Substitutions in a nanobody against a pteridine diphosphokinase

The surface this nanobody covers brings together the side of a β-sheet, neighbouring loops and short stretches of helix. It belongs to 2-amino-4-hydroxy-6-hydroxymethyldihydropteridine diphosphokinase from Anaerolineae, an enzyme of folate synthesis. All structures and outcomes here are computed predictions, and none comes from an experiment.

Target sequence: MENNRAILLLGSNIQREKNIRSALDFFQQNTQILRRSAVWETEAVGSSGPNFLNVALEIATDLEISAIKSELVQPIENRLGRVRTADKNAPRTIDVDLIIFNNRVLDEGLWTKAFMALPIAELLPALPHPRTALPLSEVASQLKSSAFAEPFEFV

Starting nanobody: QVQLVESGGGLVQAGGSLRLSCAASGFTVSTNAMWWYRQAPGKEREWVAAIDSSAGWTWYADSVKGRFTISRDNAKNTVYLQMNSLKPEDTAVYYCNVYIMRGGLPAPSYWGQGTQVTVSA

Predicted complex (target, then binder):
């Protein structure tokens, strides 16, 4: 009986299939996954890093925002050796971001970044932009036309 | 072929309630996001409510939050709009809409014929 729904975005650009699979296994074991997007290959922002794999998860949980971060996000990032450096473009073993909690969008990059919009639009295509009411599916389609983002065959 | 048929409109006094239905054919409501829009005389069509493919996520325009509820019945392939505490400014033709993605490309949105809601003071 979970009272909250959340959308998480996973990303990796080093050993990326292995690290995405490890993160997915962790969430499967530690929370209720309701749905998952396709895995997307996307170009790194800032041009110097390897391409990312991204996947969105919809989870059901009794955890609130801070507990999601401390009990789900931080442990898997620590397990996979996430290192935060001054180089924002450094390779990343795993990034896990909480994007949506219930009806609250927590990261406005959802509306401007293809790597975030495309996987999340597969789960929440009708989510309206807060100012324009444009659905996320249409926002994601527009962003795809100006960035490298393609579905990735993930087994 | 995709078809949407709205019903349930009518004349109601302010403070009253109505339930609109949108019967769908040619696609499955359980796998597509669905919207309600409305258009008052002399105004542009405006978004009212949306429900995702899973029904676990719903969204509402600020003007209707707390008064309107979108829902669906997958067995009847039908989407509903429960409208409570109606106000004269809710007077409009109400349309349901679906946006179907095909092959990763946007498809045209599909609209019903609309159903009239008139709220008297």
């Amino acid at each position: 009986m979970e009272n909250n729904r959340a959308i998480l975005l996973l990303g990796s650009n080093i050993q990326r299939e292995k690290n995405i699979r490890s993160a997915l296994d962790f969430f499967q074991q530690n929370t209720q996954i309701l749905r998952r997007s396709a895995v997307w290959e996307t170009e790194a922002v800032g041009s110097s890093g390897p391409n990312f794999l991204n996947v969105a998860l919809e989870i059901a949980t009794d955890l609130e925002i801070s507990a999601i971060k401390s009990e789900l996000v931080q442990p898997i990032e620590n397990r996979l050796g996430r290192v935060r450096t001054a180089d924002k473009n450094a390779p990343r073993t795993i990034d896990v971001d909480l994007i949506i909690f219930n009806n609250r969008v927590l990261d406005e990059g959802l509306w401007t970044k293809a790597f975030m919009a495309l996987p999340i639009a597969e789960l929440l295509p009708a989510l309206p932009h807060p100012r324009t009411a444009l659905p996320l599916s249409e926002v994601a389609s527009q962003l795809k036309s100006s960035a490298f983002a393609e579905p990735f065959e993930f087994v | 072929q995709v078809q949407l048929v709205e019903s349930g409109g009518g004349l109601v006094q302010a403070g009253g309630s109505l339930r609109l239905s949108c019967a769908a054919s040619g696609f499955t409501v359980s796998t597509n996001a669905m919207w309600w829009y409305r258009q008052a005389p002399g105004k542009e069509r405006e978004w009212v409510a949306a429900i995702d493919s899973s029904a676990g996520w719903t969204w509402y325009a600020d003007s209707v939050k707390g008064r309107f509820t979108i829902s669906r019945d997958n067995a009847k392939n039908t989407v509903y709009l429960q409208m409570n505490s109606l106000k004269p400014e809710d007077t409009a033709v109400y349309y349901c809409n679906v946006y179907i993605m095909r092959g990763g490309l946007p498809a045209p949105s599909y609209w019903g014929q609309g159903t009239q809601v008139t709220v008297s003071a």

Numbering runs sequentially along each chain, without an antibody numbering scheme. At the start, the binder's CDR2 loop lies against the target's strand residues Arg5, Ile7, Arg35, Glu58 and Ile100, while CDR1, CDR2 and the framework share the loop from Leu124 to Pro128. In each round, a script makes one or two substitutions in the best design so far.

Round 1. With A33F and W57Q, the variant is predicted to bind far more weakly than the starting design. The binder's Ala33, in CDR1, rests on the target's Pro125 and Ala126. Its Trp57, in CDR2, lies against the target's Arg5, Ile7, Glu58, Ile100, Asn102 and Leu124 and hydrogen-bonds to Glu58. The variant has no reliable pose. Phenylalanine may crowd the loop and glutamine may cover too little surface, but the effects cannot be separated.

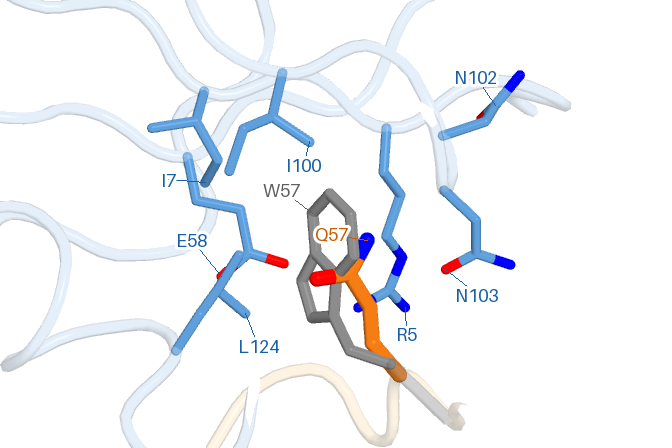
W57Q laid onto the earlier pose near Arg5, Glu58 and Leu124, with the old side chain gray, the new one orange and target residues blue. Dashes in these pictures mark polar contacts in a single prediction; only those that persist from model to model count as bonds in the text.

Round 2. Adding G56S and W59I should make binding much weaker. In CDR2, Gly56 only grazes the target's Arg5, whereas Trp59 spreads over Leu124, Ala126, Leu127 and Pro128. No dependable pose emerges. Isoleucine is hydrophobic but lacks a broad, flat ring, which may matter here, although losing glycine's flexibility could also contribute.

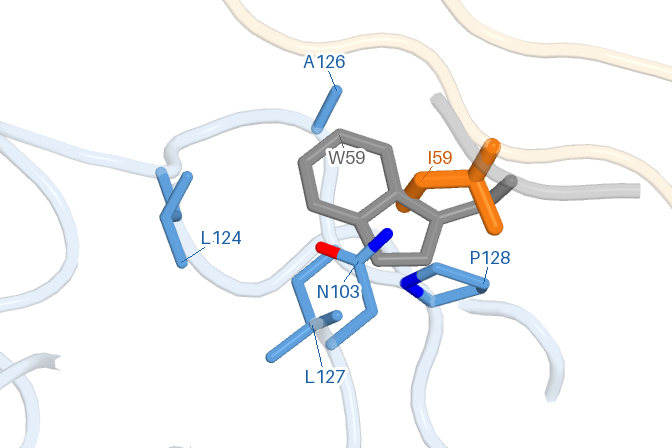
W59I beside the target's Leu124, Ala126, Leu127 and Pro128.

Round 3. The binder bearing W57Y is expected to engage the target far less tightly than the best design so far. It cannot be placed with confidence, so its new contacts are unknown. Tyrosine is aromatic and can donate a hydrogen bond, but it probably cannot match the way tryptophan covers the sheet while bonding to the target's Glu58.

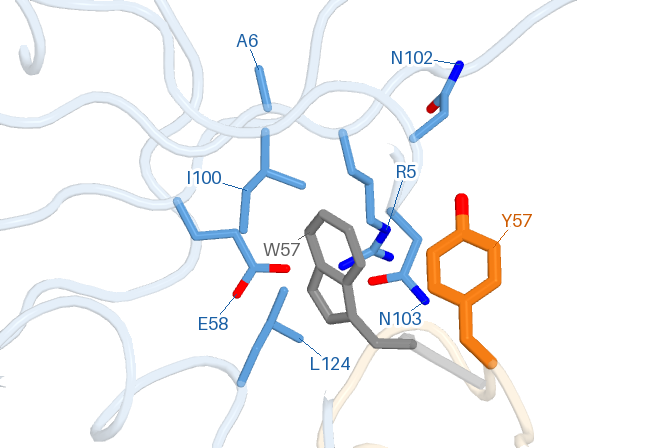
W57Y near the target's Arg5, Glu58, Ile100 and Leu124.

Round 4. After A50L, the binder shows a predicted loss in affinity. Ala50, at the start of CDR2, makes only glancing contact with the target's Ala126, and the leucine variant's pose is uncertain. A light contact need not mean spare room: leucine may be too large to fit beneath this loop.

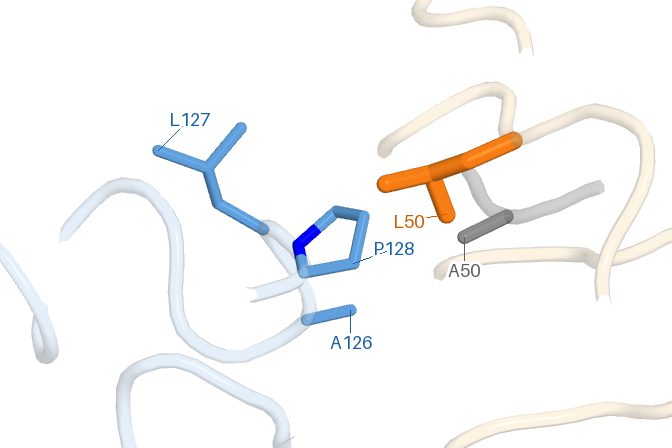
A50L beside the target's Ala126, Leu127 and Pro128.

Round 5. The variant with S54V and W57F is modelled as binding much more weakly, with no trustworthy pose. The binder's Ser54, in CDR2, just brushes the target's Arg35. Phenylalanine at 57 has a smaller ring than tryptophan and no donor for the target's Glu58, which could explain the loss, but the branched valine may share responsibility.

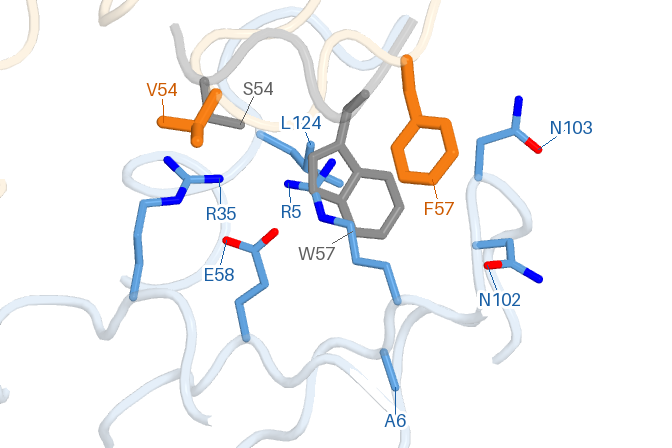
W57F and S54V near the target's Arg5, Arg35, Glu58 and Leu124.

Round 6. Introducing W57D should weaken binding greatly. Again the pose is unresolved. Aspartate might seem a partner for the target's Arg5, but it gives up the ring that covers Ile7, Ile100 and Leu124 and would bring negative charge close to Glu58. The starting design remains the best so far.

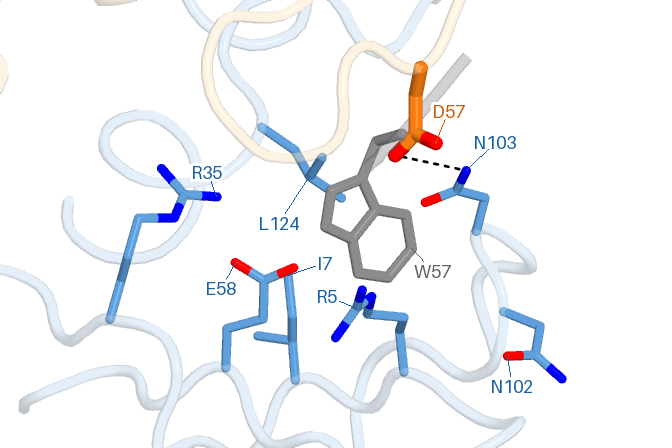
W57D near the target's Arg5, Ile7, Glu58 and Leu124.

Round 7. The binder bearing S54G and Y99Q is predicted to engage the target far more tightly. In CDR3, Tyr99 hardly reaches the target's helical Ser137, whereas Gln99 hydrogen-bonds to it, and the binder's Met101 now packs there too. Gly54 skims the target's Arg35 as serine did, and the binder's Ala33 loses contact with Ala126. Glutamine's flexible amide may suit the serine hydroxyl, and glycine may ease the CDR2 turn, but neither can take sole credit. Both substitutions are carried forward.

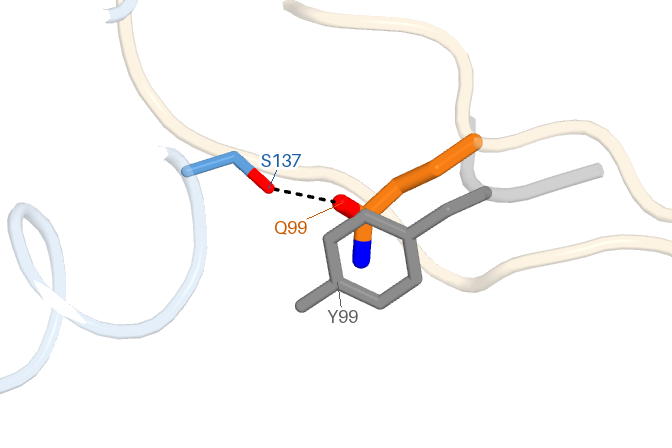
Y99Q beside the target's Ser137.

Round 8. After G103F, predicted affinity is about level with the best design so far. The binder's Gly103, in CDR3, lightly touches the target's Trp40, while phenylalanine settles against Ala38 and Pro151. This added packing brings no evident benefit, for reasons the contacts leave open, and glycine stays.

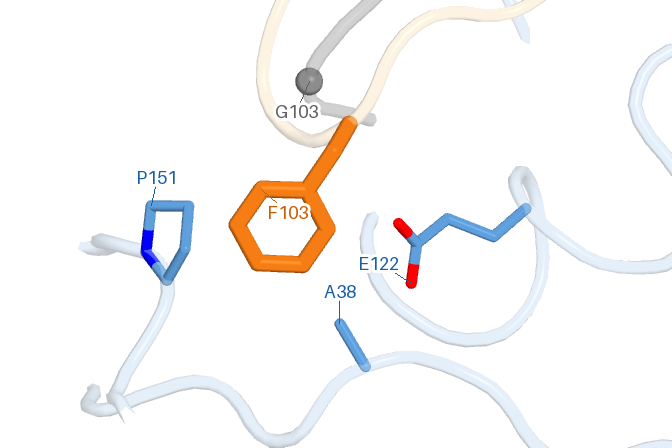
G103F with the target's Ala38, Glu122 and Pro151.

Round 9. The P106A variant and the best design so far are computed to bind about equally. The binder's Pro106, in CDR3, rests on Ser137 and Ser141 of the target's helix, and alanine only grazes them. This packing seems to contribute little. The substitution is not kept.

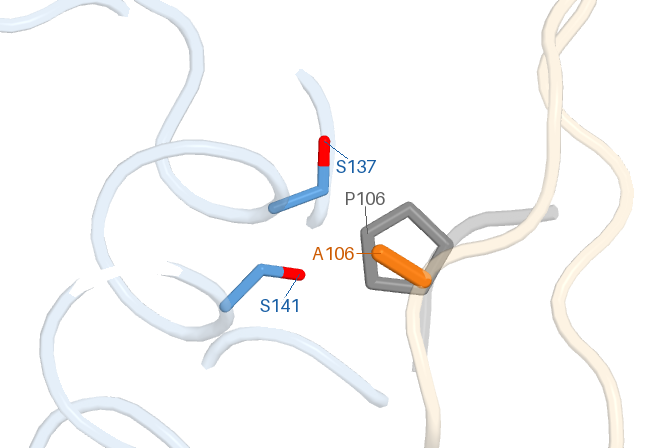
P106A beside the target's Ser137 and Ser141.

Round 10. Adding D52M should make binding far weaker. The binder's Asp52, in CDR2, nestles against the target's Leu124, Pro125 and Ala126 and hydrogen-bonds to the Ala126 backbone. The methionine variant has no convincing pose. A short carboxylate is well suited to accepting bonds from exposed backbone NH groups, and a longer, nonpolar side chain probably cannot replace it.

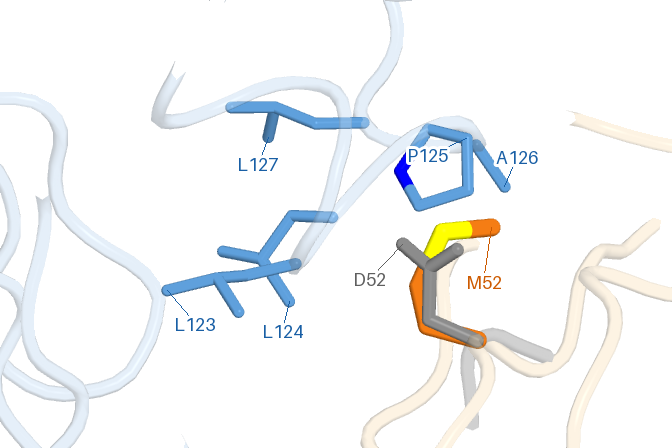
D52M laid onto the earlier pose, along the target's Leu123 to Leu127.

Round 11. The binder bearing W35M and A55V is expected to hold the target less tightly. Its Trp35, in CDR1, spans the target's Ala126 and Pro135, but methionine reaches only Ala126. In CDR2, Val55 packs on the target's Arg5, where alanine brushed Arg5 and Glu58. The binder's Asp52 also loses its contacts with Pro125 and Ala126, including the hydrogen bond. Either substitution could be unsettling the hold on this loop.

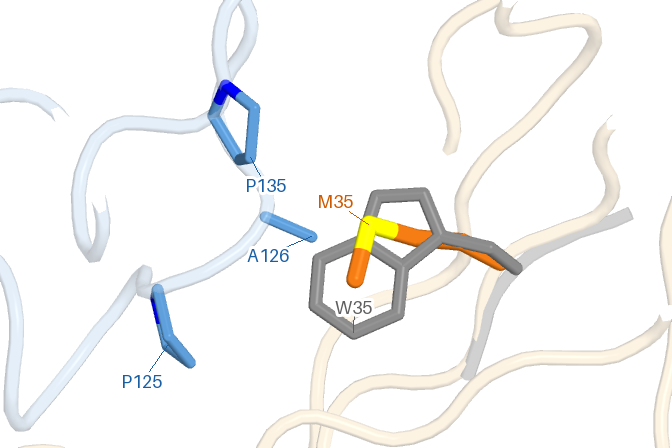
W35M near the target's Pro125, Ala126 and Pro135.

Round 12. After W57Y, now tried alongside Gly54 and Gln99, the binder shows a modelled loss in affinity. This time there is a pose to read. Tyr57 packs only on the target's Arg5 and Asn103, giving up the Glu58 hydrogen bond and the contacts with Ile7, Ile100 and Leu124. The binder's Asp52 also lets go of Ala126, suggesting that Trp57 helps seat the rest of CDR2.

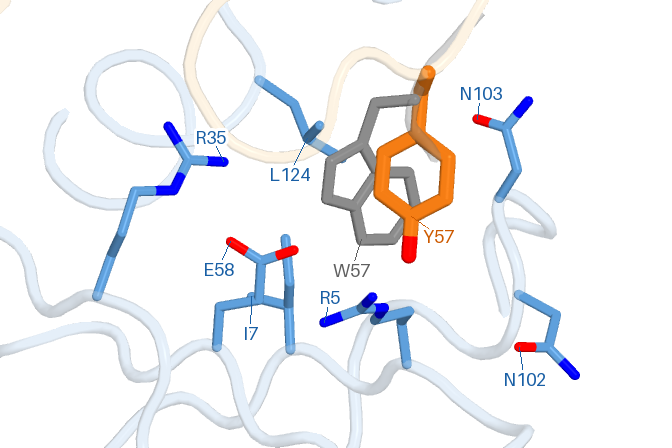
W57Y among the target's Arg5, Glu58, Asn103 and Leu124.

Round 13. The S53L variant is predicted to bind more tightly than the best design so far. In CDR2, Ser53 hydrogen-bonds to the target's Arg35 through both side chain and backbone. Leucine keeps the backbone bond and packs on the target's Pro125. Two more hydrogen bonds appear, from the binder's Asp52 to the target's Leu127 backbone and from the binder's Ala55 backbone to Arg5. Nonpolar contact with the proline ring apparently seats CDR2 well enough to outweigh the lost hydroxyl. S53L is carried forward.

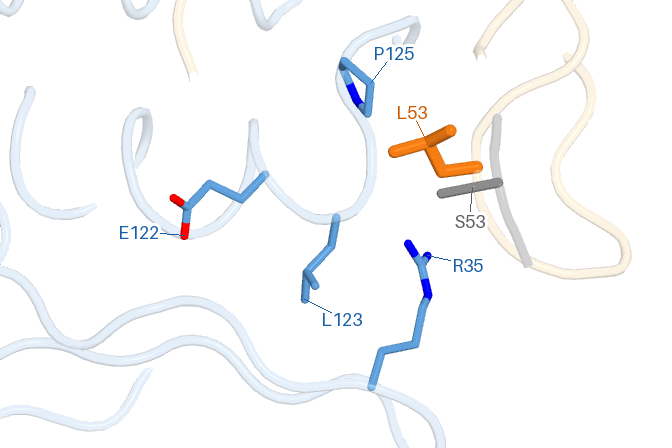
S53L with the target's Arg35, Leu123 and Pro125.

Round 14. Adding G54T should make binding much weaker. The binder's Gly54 only skims the target's Arg35, and threonine makes no lasting target contact. The binder's Trp59 gains a hydrogen bond to the target's Asn103, but three others vanish, pairing binder Asp52 with Leu127, Leu53 with Arg35 and Ala55 with Arg5. Glycine may permit a backbone shape that threonine resists.

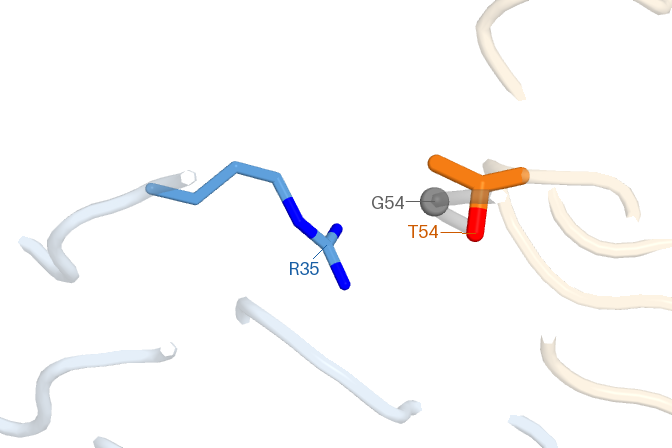
G54T near the target's Arg35.

Round 15. The binder bearing G54Y is computed to engage the target far less tightly. Tyrosine does pack on the target's Arg35, yet the binder's Leu53 loses its backbone bond to that arginine, and Asp52 loses its bond to Leu127. Two very different side chains disturb the same bonds, which suggests that position 54 matters mainly for the shape of the turn.

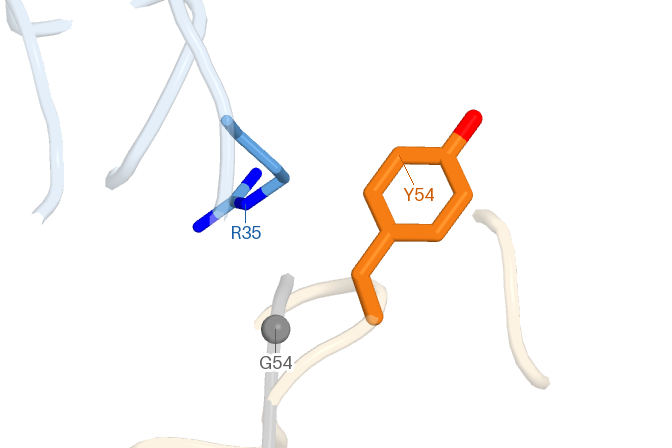
G54Y beside the target's Arg35.

Round 16. After L105I, predicted affinity is essentially unchanged. The binder's Leu105, in CDR3, has only a fleeting brush with the target's Lys144, and isoleucine has no persistent contact. Exchanging similar side chains at the rim probably leaves little to gain or lose, and leucine stays.

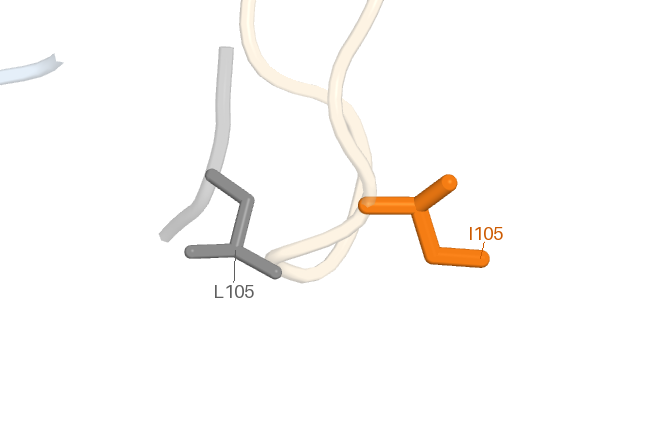
L105I, with the old binder laid onto the new pose and no target residue close enough to draw.

Round 17. The variant with A55L and P106D is modelled as binding far more weakly, and its pose is unreliable. The binder's Ala55 offers its backbone to the target's Arg5, and Pro106 lies on Ser137 and Ser141. Leucine may crowd the CDR2 turn, or aspartate may sit poorly against the helix. The tolerance for alanine at 106 does not clear a charged residue, so the cause remains open.

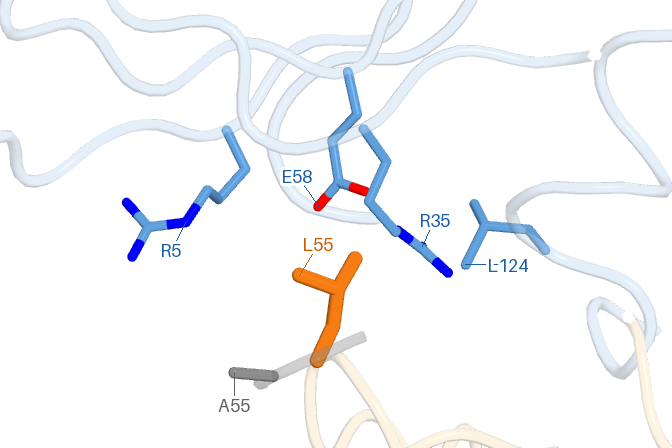
A55L near the target's Arg5, Arg35, Glu58 and Leu124.

The best design overall comes from round 13 and carries S53L, S54G and Y99Q. It is predicted to bind far more tightly than the starting nanobody, and its interface is modelled with confidence.

Final sequence: QVQLVESGGGLVQAGGSLRLSCAASGFTVSTNAMWWYRQAPGKEREWVAAIDLGAGWTWYADSVKGRFTISRDNAKNTVYLQMNSLKPEDTAVYYCNVQIMRGGLPAPSYWGQGTQVTVSA

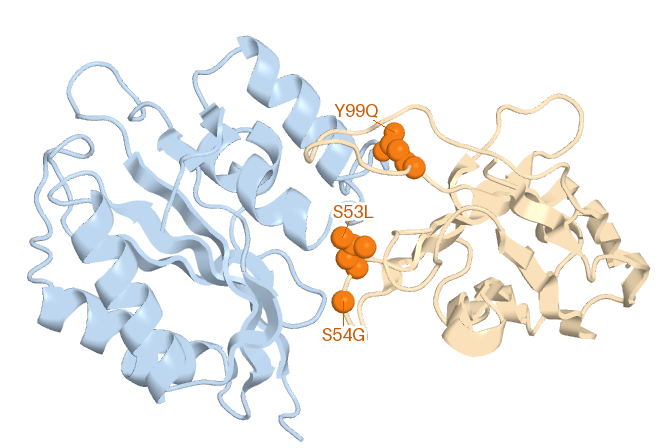
The final complex, with the target pale blue, the binder pale orange and the side chains that differ from the start as orange spheres.

For this target, the predictions favor an interface carried by CDR2. Binder position 57 calls for tryptophan, which covers the sheet and bonds to the target's Glu58. Position 52 suits aspartate, bonding to the backbone of the target's Ala126 and Leu127, and position 53 suits leucine against Pro125. Glycine at 54 and alanine at 55 go with a turn whose backbone bonds to the target's Arg35 and Arg5.

The binder's Trp35, Trp47 and Trp59 cover the target's loop between Leu124 and Pro135 and are sensible to keep, though none is tested alone. In CDR3, Gln99 is favored only jointly with Gly54, and its bond to Ser137 is not among the final model's main contacts. Positions 103, 105 and 106 each tolerate a substitution without predicted gain. The predictions argue against smaller side chains at 57, a nonpolar one at 52, and added bulk at 50 or 54, with weaker evidence against bulk at 55.